# Side-chain swaps in an antibody Fv against a Clostridia transposase

The target is a transposase from Clostridia: MRIWGKVIKNNKIIKDEVVISDGEGSYQDNLKLCIKELCYKLDISKPYWLPPNVKEYNRRRKTTFNENHFIDEIDFDKFIIEEISSEEN

The starting Fv, with heavy (HC) and light (LC) chains each numbered sequentially: VH: EVQLVESGGGLVQPGGSLRLSCAASGFTISRSVVSWVRQAPGKGLEWVSVIDRGGDTYYADSVKGRFTISRHNSKNTLYLQMNSLRAEDTAVYYCARRREGLDVWGQGTTVTVSS VL: DIVMTQSPSFLSASVGDRVTITCRASQGFLKDLAWYQQKPGKAPKLLIYADDTLQSGVPSRFSGSGSGTEFTLTISSLQPEDFATYYCQQDVDIFIVTFGQGTKLEIK

In silico complex, binder last:
């Protein structure tokens, strides 16, 4: 599993990371670990998943988080995660 | 140092009212998520109410319509207005800051609702 | 309704024992679990957040594990100060939390 995380401010990517998890757990377990590592590397709080995020991610393997998804105040506009495939390169 | 200090607990009769205060220091309450959590004597923890950064309020079903959470940003203080008090509201009331988990708790203030 | 169930509700153990407390939670996509310790007459204290991350200042004999709907708090070697009540906690919504019923850990 390879997950790309992008932090957006003023329509620009201000920082991004790609993380990999190949653990033995479920897809959700590995995604949870990837998001934890992304947030650590990007120095941001972890987003809370609302039902629209779950639906969007299940369909597209991509979802966008904004200020409504964070318990703590954020200093950016969006956090976008997307599963990426090495086959697309 | 990050602290929360509750006050305003006491003995009140059923149907009475009481206002609890929670003073914050070392962080800004209006930029945080702070909750009320209560514990009846010999019982577990029960979430009561929260106010979010935007000022939207949320309540446990057991207190909806009777309790009102609010804050005063310049005083850095959270409030819980408790009206129409019942015997089952007897508890220690804590305020707690929410981040990843409830990482800062006050010492608690005791509310006793009794004839 | 999200229901948190701890097992056991009561545990008697000796200093030096390895203790395991389980929390079963309702289903939820990517929800995190926290563990709290409470001693008589004191406020709860956060031990573990994000399932397995140890809060600063908490002894390393405490550990969290699990995923999905089943989570475990482990104390590898009980100390006298560990006799307390333990609670798990999960999110109901972004700002709303719920607690397990508690596990009272007493000296044998």
């Amino acid at each position: 599993m390879r997950i790309w995380g992008k932090v957006i401010k003023n329509n620009k990517i201000i920082k991004d990371e790609v993380v990999i998890s190949d653990g033995e757990g479920s897809y959700q377990d590995n995604l949870k670990l990837c998001i934890k590592e992304l947030c650590y590397k990007l120095d941001i709080s972890k987003p809370y998943w609302l039902p629209p995020n779950v639906k969007e991610y299940n369909r597209r393997r991509k979802t966008t988080f904004n200020e409504n998804h964070f318990i703590d105040e954020i200093d950016f506009d969006k956090f976008i995660i997307e599963e990426i495939s090495s086959e697309e390169n | 140092e990050v602290q929360l200090v509750e006050s305003g607990g006491g003995l009140v009769q059923p149907g009475g009212s009481l206002r609890l205060s929670c003073a914050a220091s070392g962080f800004t309450i209006s930029r945080s998520v702070v909750s009320w959590v209560r514990q009846a004597p010999g019982k577990g923890l029960e979430w009561v109410s929260v106010i979010d950064r935007g000022g939207d309020t949320y309540y446990a079903d057991s207190v909806k319509g009777r309790f009102t959470i609010s804050r005063h940003n310049s005083k850095n203080t959270l409030y819980l207005q408790m009206n129409s008090l019942r015997a089952e509201d007897t508890a220690v009331y804590y305020c707690a800051r929410r981040r990843e988990g409830l990482d800062v708790w006050g010492q608690g203030t005791t509310v006793t609702v009794s004839s | 309704d999200i229901v948190m169930t701890q097992s056991p509700s009561f545990l008697s153990a000796s200093v030096g024992d390895r203790v395991t407390i389980t929390c079963r939670a309702s289903q939820g996509f990517l929800k995190d679990l926290a563990w709290y310790q409470q001693k008589p007459g004191k406020a709860p204290k956060l031990l573990i957040y994000a399932d397995d991350t140890l809060q600063s200042g908490v002894p390393s004999r405490f550990s969290g594990s699990g995923s999905g709907t089943e989570f475990t708090l482990t104390i590898s070697s009980l100390q006298p100060e560990d006799f307390a009540t333990y609670y798990c906690q999960q999110d109901v919504d972004i700002f709303i939390v719920t607690f397990g019923q508690g596990t009272k850990l007493e000296i044998k």

All structures and outcomes described here are model predictions, and none has been tested by experiment.

## Leucine in place of LC Ile94

Leucine in place of LC Ile94 is predicted to be strongly affinity-reducing. The isoleucine, in CDR-L3, rests against target Tyr48 and His69, whereas the mutant cannot be placed reliably on the target. Since the two residues are isomers, shape probably matters here beyond hydrophobicity alone.

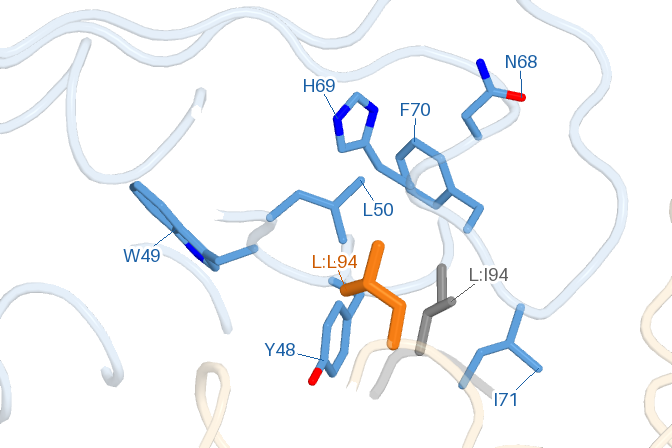
Leucine (orange) in place of LC Ile94 (gray), laid onto the earlier pose near target Tyr48 and His69 (blue). The close-ups each come from a single predicted structure, whose polar contacts are dashed; the description keeps to bonds found in a majority of the models.

## Tyrosine in place of LC Phe29, serine in place of LC Thr53

With tyrosine in place of LC Phe29 and serine in place of LC Thr53, predicted binding comes out stronger than for the starting design. In CDR-L1, either ring lies against target Gln28, Trp49 and Val54. In CDR-L2, either hydroxyl hydrogen-bonds to target Lys36. These unchanged contacts do not explain the gain. Both swaps are carried forward.

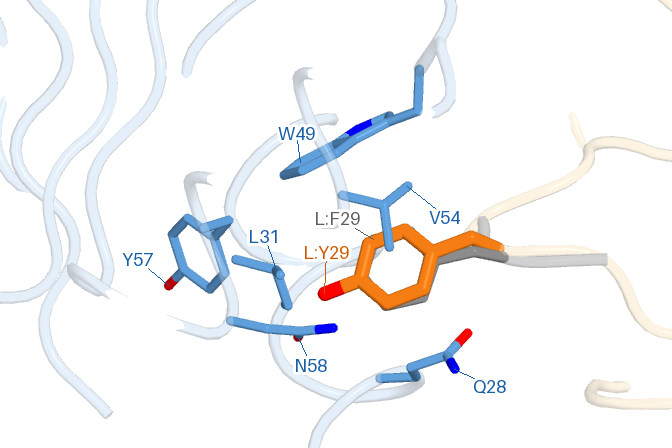
Tyrosine in place of LC Phe29, with target Gln28, Trp49 and Val54.

## Tyrosine in place of LC Asp93

Modelling tyrosine in place of LC Asp93 suggests much poorer binding. This CDR-L3 aspartate only grazes target Tyr48 and Leu50, yet the mutant has no dependable binding orientation. Such light contacts cannot account for the loss.

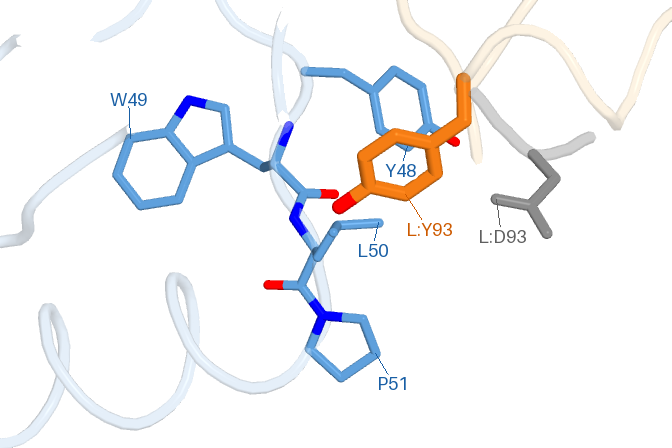
Tyrosine in place of LC Asp93, laid onto the earlier pose near target Tyr48 and Leu50.

## Tyrosine in place of HC Arg99, phenylalanine in place of LC Tyr29

Tyrosine in place of HC Arg99, with phenylalanine in place of LC Tyr29, is predicted to be affinity-reducing. The new CDR-H3 tyrosine still touches target Asp72 but cannot reproduce arginine's salt bridge. Phenylalanine keeps the same CDR-L1 contacts, while LC Ser53 loses its hydrogen bond to target Lys36. The missing charge is a plausible cause, although either swap may contribute.

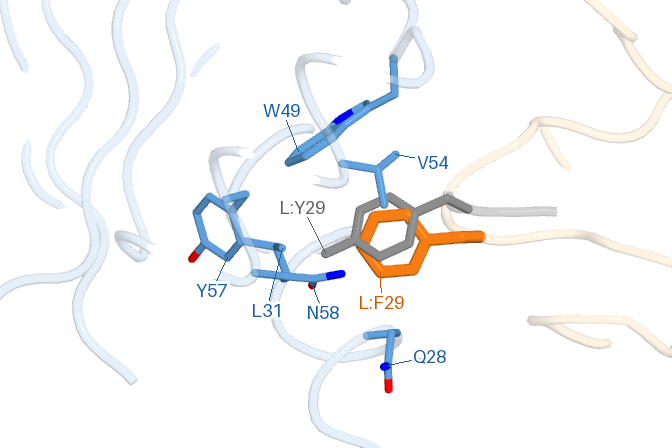
Phenylalanine in place of LC Tyr29, with target Gln28, Trp49 and Val54.

## Tyrosine in place of HC Arg31, threonine in place of LC Asp93

With tyrosine in place of HC Arg31 and threonine in place of LC Asp93, computed binding is far weaker than for the best design so far. The CDR-H1 arginine lies against target Glu73, a favorable pairing of charges, while the aspartate makes little contact. No reliable complex emerges for the mutant, and the two effects cannot be separated.

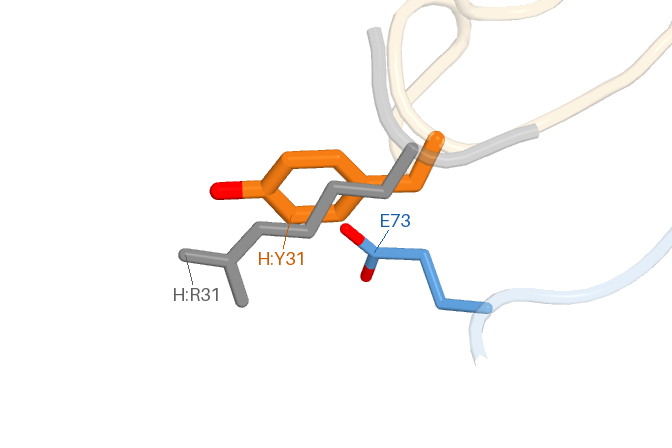
Tyrosine in place of HC Arg31, with target Glu73.

## Proline in place of HC Arg31, valine in place of LC Gly28

Modelling proline in place of HC Arg31 and valine in place of LC Gly28 suggests poorer binding. Proline still meets target Glu73, and the CDR-L1 valine, like glycine, only brushes target Gln28. With contacts so similar, the cost may lie in the lost positive charge or in restricting the two loop backbones.

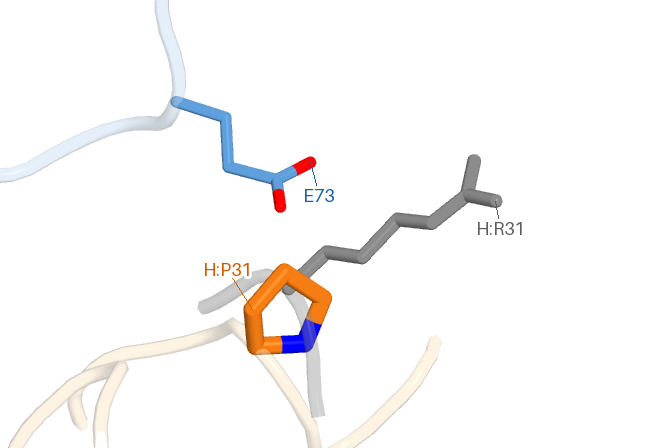
Proline in place of HC Arg31, with target Glu73.

## Serine in place of HC Arg99, glutamate in place of LC Asp52

Serine in place of HC Arg99, with glutamate in place of LC Asp52, is expected to reduce affinity. The short serine scarcely reaches target Ile71 and Asp72, and the salt bridge to the latter disappears. Glutamate preserves the CDR-L2 salt bridge to target Lys36, although LC Ser53 loses its hydrogen bond to that lysine. Either missing interaction could matter.

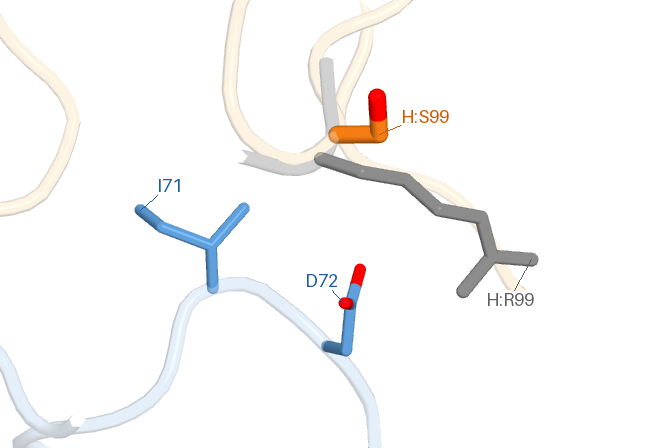
Serine in place of HC Arg99, with target Ile71 and Asp72.

## Glutamate in place of LC Ala50, phenylalanine in place of LC Val92

With glutamate in place of LC Ala50 and phenylalanine in place of LC Val92, predicted binding falls far below that of the best design so far. The CDR-L2 alanine lightly contacts target Lys36 and Lys46, and the CDR-L3 valine grazes target Tyr48. An acid near two lysines might seem suitable, but the mutant yields no trustworthy complex, leaving the cause unresolved.

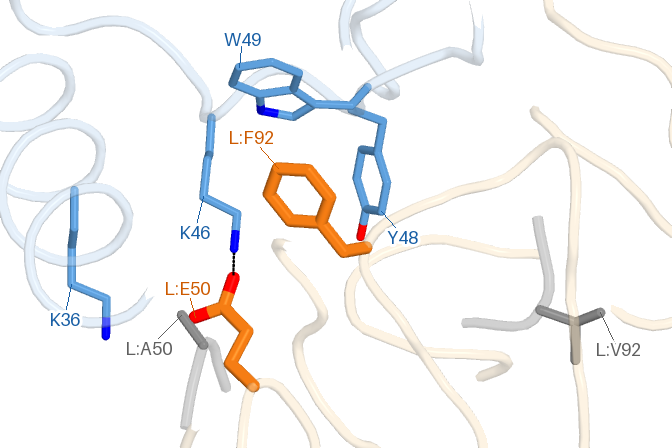
Glutamate in place of LC Ala50 and phenylalanine in place of LC Val92, with target Lys36, Lys46 and Tyr48.

## Valine in place of HC Arg98, threonine in place of LC Asp52

Modelling valine in place of HC Arg98 and threonine in place of LC Asp52 suggests much poorer binding. The CDR-H3 arginine leans on target Ile71, and the aspartate pairs with target Lys36. The mutant's placement is uncertain, so valine's shorter reach and threonine's lack of charge are only possible explanations.

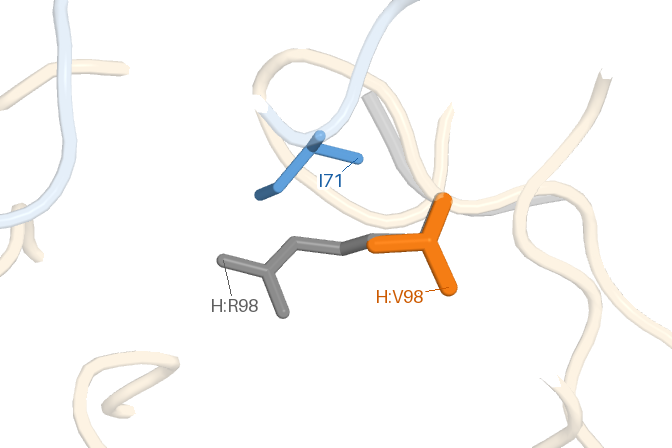
Valine in place of HC Arg98, laid onto the earlier pose near target Ile71.

## Aspartate in place of LC Tyr29, isoleucine in place of LC Asp52

Aspartate in place of LC Tyr29, with isoleucine in place of LC Asp52, is predicted to be strongly affinity-reducing. Aspartate gives up the ring's contacts with target Trp49 and Val54 and hardly reaches Gln28. Isoleucine forfeits the salt bridge, merely skimming target Leu33 and Lys36. A hydrogen bond gained between framework LC Ser67 and target Asp29 apparently cannot compensate.

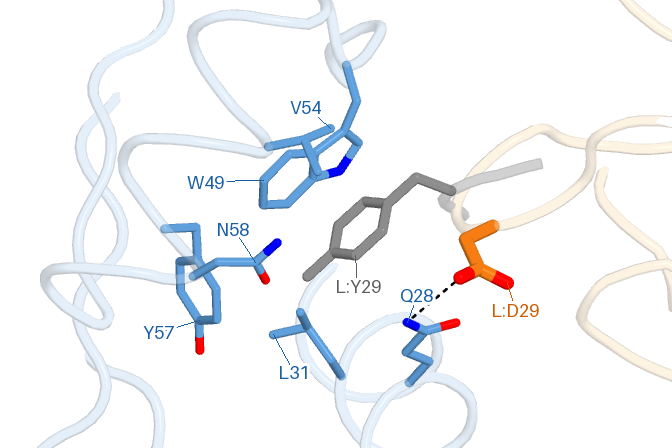
Aspartate in place of LC Tyr29, with target Gln28, Trp49 and Val54.

## Glutamine in place of LC Lys31, phenylalanine in place of LC Ser53

With glutamine in place of LC Lys31 and phenylalanine in place of LC Ser53, modelled binding comes out far weaker than for the best design so far. In CDR-L1, a backbone hydrogen bond to target Lys32 gives way to packing and hydrogen bonding with target Tyr48. Phenylalanine lies against target Lys36 but lacks serine's hydrogen-bonding hydroxyl. The new contacts seem poor substitutes for the bonds to these lysines.

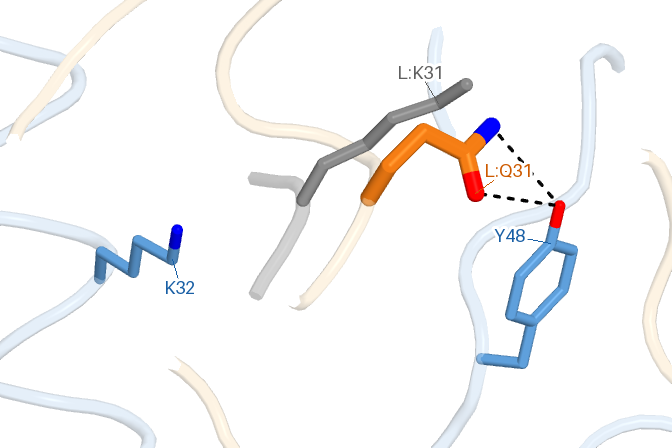
Glutamine in place of LC Lys31, with target Lys32 and Tyr48.

## Asparagine in place of HC Arg31, valine in place of LC Ile94

Modelling asparagine in place of HC Arg31 and valine in place of LC Ile94 points to much poorer binding. In the best design so far, the isoleucine contacts target Tyr48, His69, Phe70 and Ile71, and the arginine meets target Glu73. The mutant finds no convincing orientation, perhaps because valine fills less space, because the charge is gone, or both.

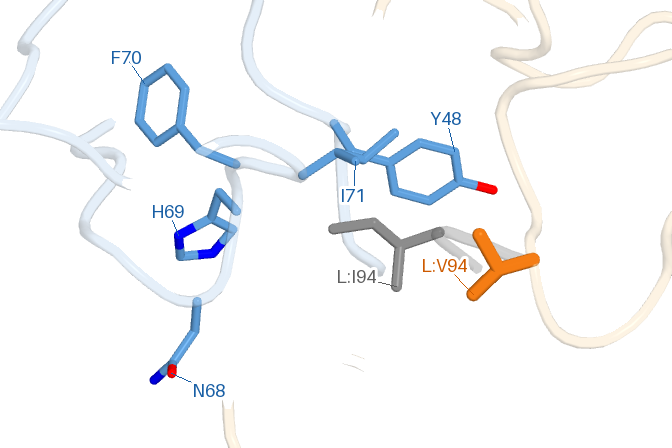
Valine in place of LC Ile94, laid onto the earlier pose near target Tyr48, His69, Phe70 and Ile71.

## Methionine in place of LC Ile94

Methionine in place of LC Ile94 is predicted to be affinity-enhancing. It touches the same target residues as isoleucine: Tyr48, His69, Phe70 and Ile71. Its flexible, unbranched side chain may fit this largely aromatic surface better than branched isoleucine, leucine or valine can. The swap is carried forward.

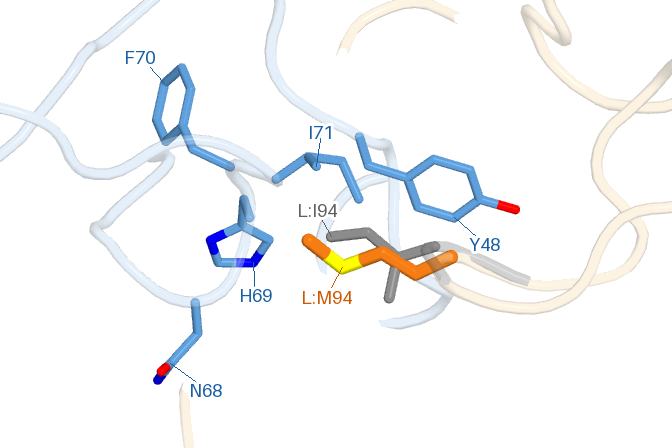
Methionine in place of LC Ile94, with target Tyr48, His69, Phe70 and Ile71.

## Histidine in place of LC Asp51

With histidine in place of LC Asp51, computed binding is far weaker than for the best design so far. The CDR-L2 aspartate forms a salt bridge with target Lys32, which a mostly neutral histidine is unlikely to replace. This swap alone leaves no reliable complex, suggesting that the charge pair is an anchor.

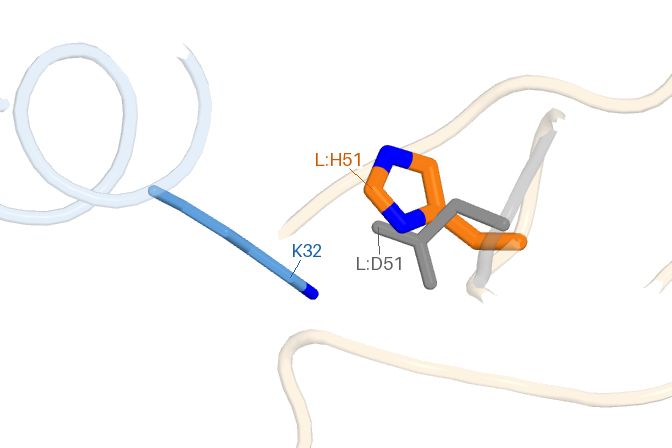
Histidine in place of LC Asp51, laid onto the earlier pose near target Lys32.

## Serine in place of LC Asp93

Modelling serine in place of LC Asp93 suggests much poorer binding. The aspartate has only glancing contact with target Tyr48, yet the mutant's position is undetermined, as with tyrosine or threonine here. Because a small replacement fares as badly as a large one, aspartate may support the loop's conformation or the local charge balance.

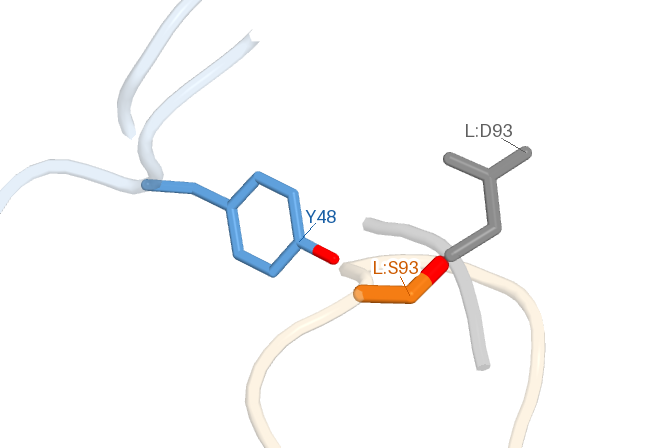
Serine in place of LC Asp93, laid onto the earlier pose near target Tyr48.

## Asparagine in place of HC Gly54, tyrosine in place of LC Ala50

Asparagine in place of HC Gly54, with tyrosine in place of LC Ala50, is expected to enhance affinity. Neither CDR-H2 residue contacts the target consistently. The alanine at this stage makes a backbone hydrogen bond to target Lys36, whereas tyrosine lies against target Lys46 and hydrogen-bonds to its backbone. Tyrosine is thus the likelier contributor, though it is not tested alone. HC Glu100 also comes near target Asp72, a potentially repulsive pairing. Both swaps are carried forward.

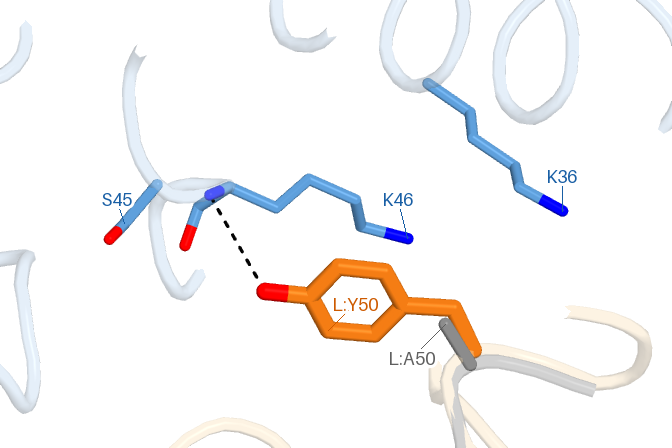
Tyrosine in place of LC Ala50, with target Lys36, Ser45 and Lys46.

## Tyrosine in place of HC Val33, glutamate in place of LC Val92

With tyrosine in place of HC Val33 and glutamate in place of LC Val92, predicted binding comes out weaker than for the best design so far. The CDR-H1 tyrosine keeps valine's contact with target Ile71, and glutamate stays at the fringe of target Tyr48. However, LC Tyr29 loses target Trp49 and LC Phe95 loses target Ile71, suggesting a wider disturbance of packing.

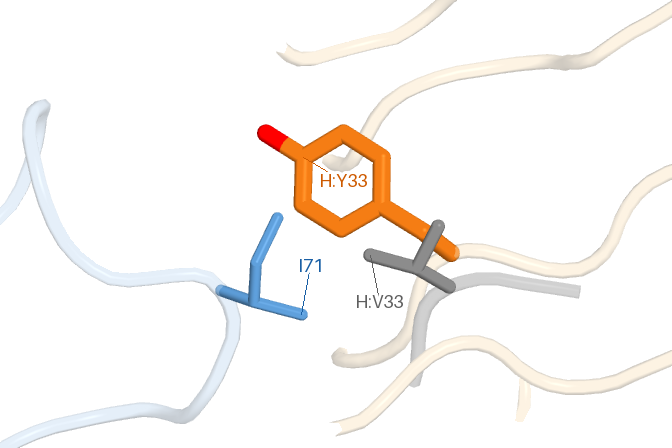
Tyrosine in place of HC Val33, with target Ile71.

## Threonine in place of LC Ser53

Modelling threonine in place of LC Ser53 suggests essentially unchanged binding. Both hydroxyls hydrogen-bond to target Lys36, and serine is retained. This neutral reversal hints that LC Tyr29 supplies the gain seen when the two are introduced together, although the surrounding design now differs.

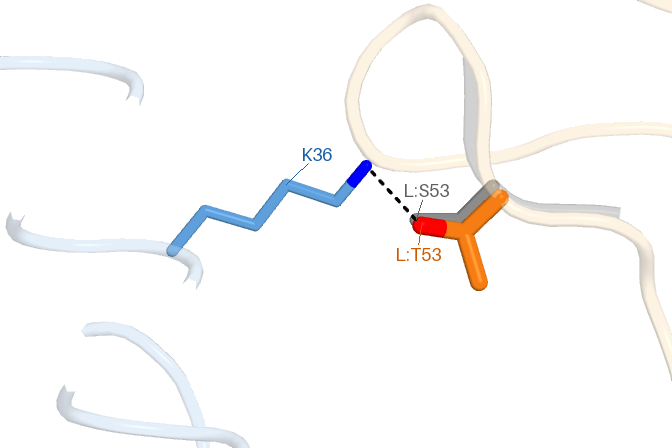
Threonine in place of LC Ser53, with target Lys36.

## The resulting design and what the target favors

The best design overall is: VH: EVQLVESGGGLVQPGGSLRLSCAASGFTISRSVVSWVRQAPGKGLEWVSVIDRNGDTYYADSVKGRFTISRHNSKNTLYLQMNSLRAEDTAVYYCARRREGLDVWGQGTTVTVSS VL: DIVMTQSPSFLSASVGDRVTITCRASQGYLKDLAWYQQKPGKAPKLLIYYDDSLQSGVPSRFSGSGSGTEFTLTISSLQPEDFATYYCQQDVDMFIVTFGQGTKLEIK

It carries HC Asn54 and LC Tyr29, Tyr50, Ser53 and Met94, and is predicted to bind far better than the starting Fv, with a confidently modelled interface.

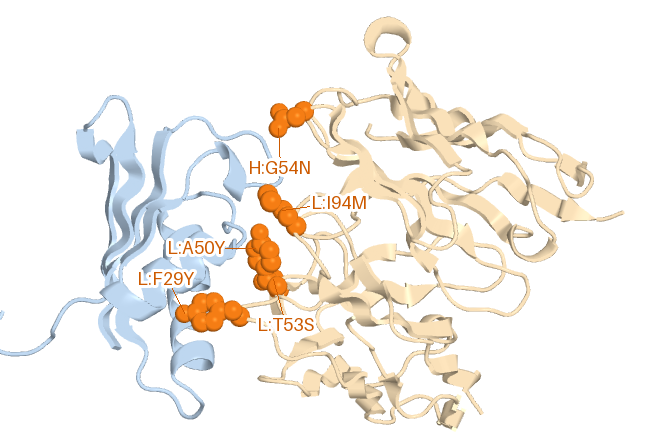
The final complex, with the target pale blue, the binder pale orange and side chains that differ from the start as orange spheres.

The predictions favor complementary charges on both chains. Acidic LC Asp32, Asp51 and Asp52 pair with target Lys46, Lys32 and Lys36, respectively, and a small hydroxyl residue at LC 53 also engages target Lys36. Basic HC Arg31 and Arg99 pair with target Glu73 and Asp72, while HC Arg53 hydrogen-bonds to the target backbone at Phe70 and Ile71.

For packing, they favor an aromatic ring at LC 29, probably tyrosine, joining LC Leu30 against target Trp49. Methionine is preferred at LC 94, against target Tyr48 and His69 to Ile71, and tyrosine appears to suit LC 50, beside target Lys46.

They disfavor leucine at LC 94, loss of the salt bridges, and replacement of LC Asp93 despite its sparse contacts. On the less direct evidence of paired swaps, they also discourage bulky rings at HC 33 and LC 53 and changes to HC Arg98, LC Lys31 or LC Val92.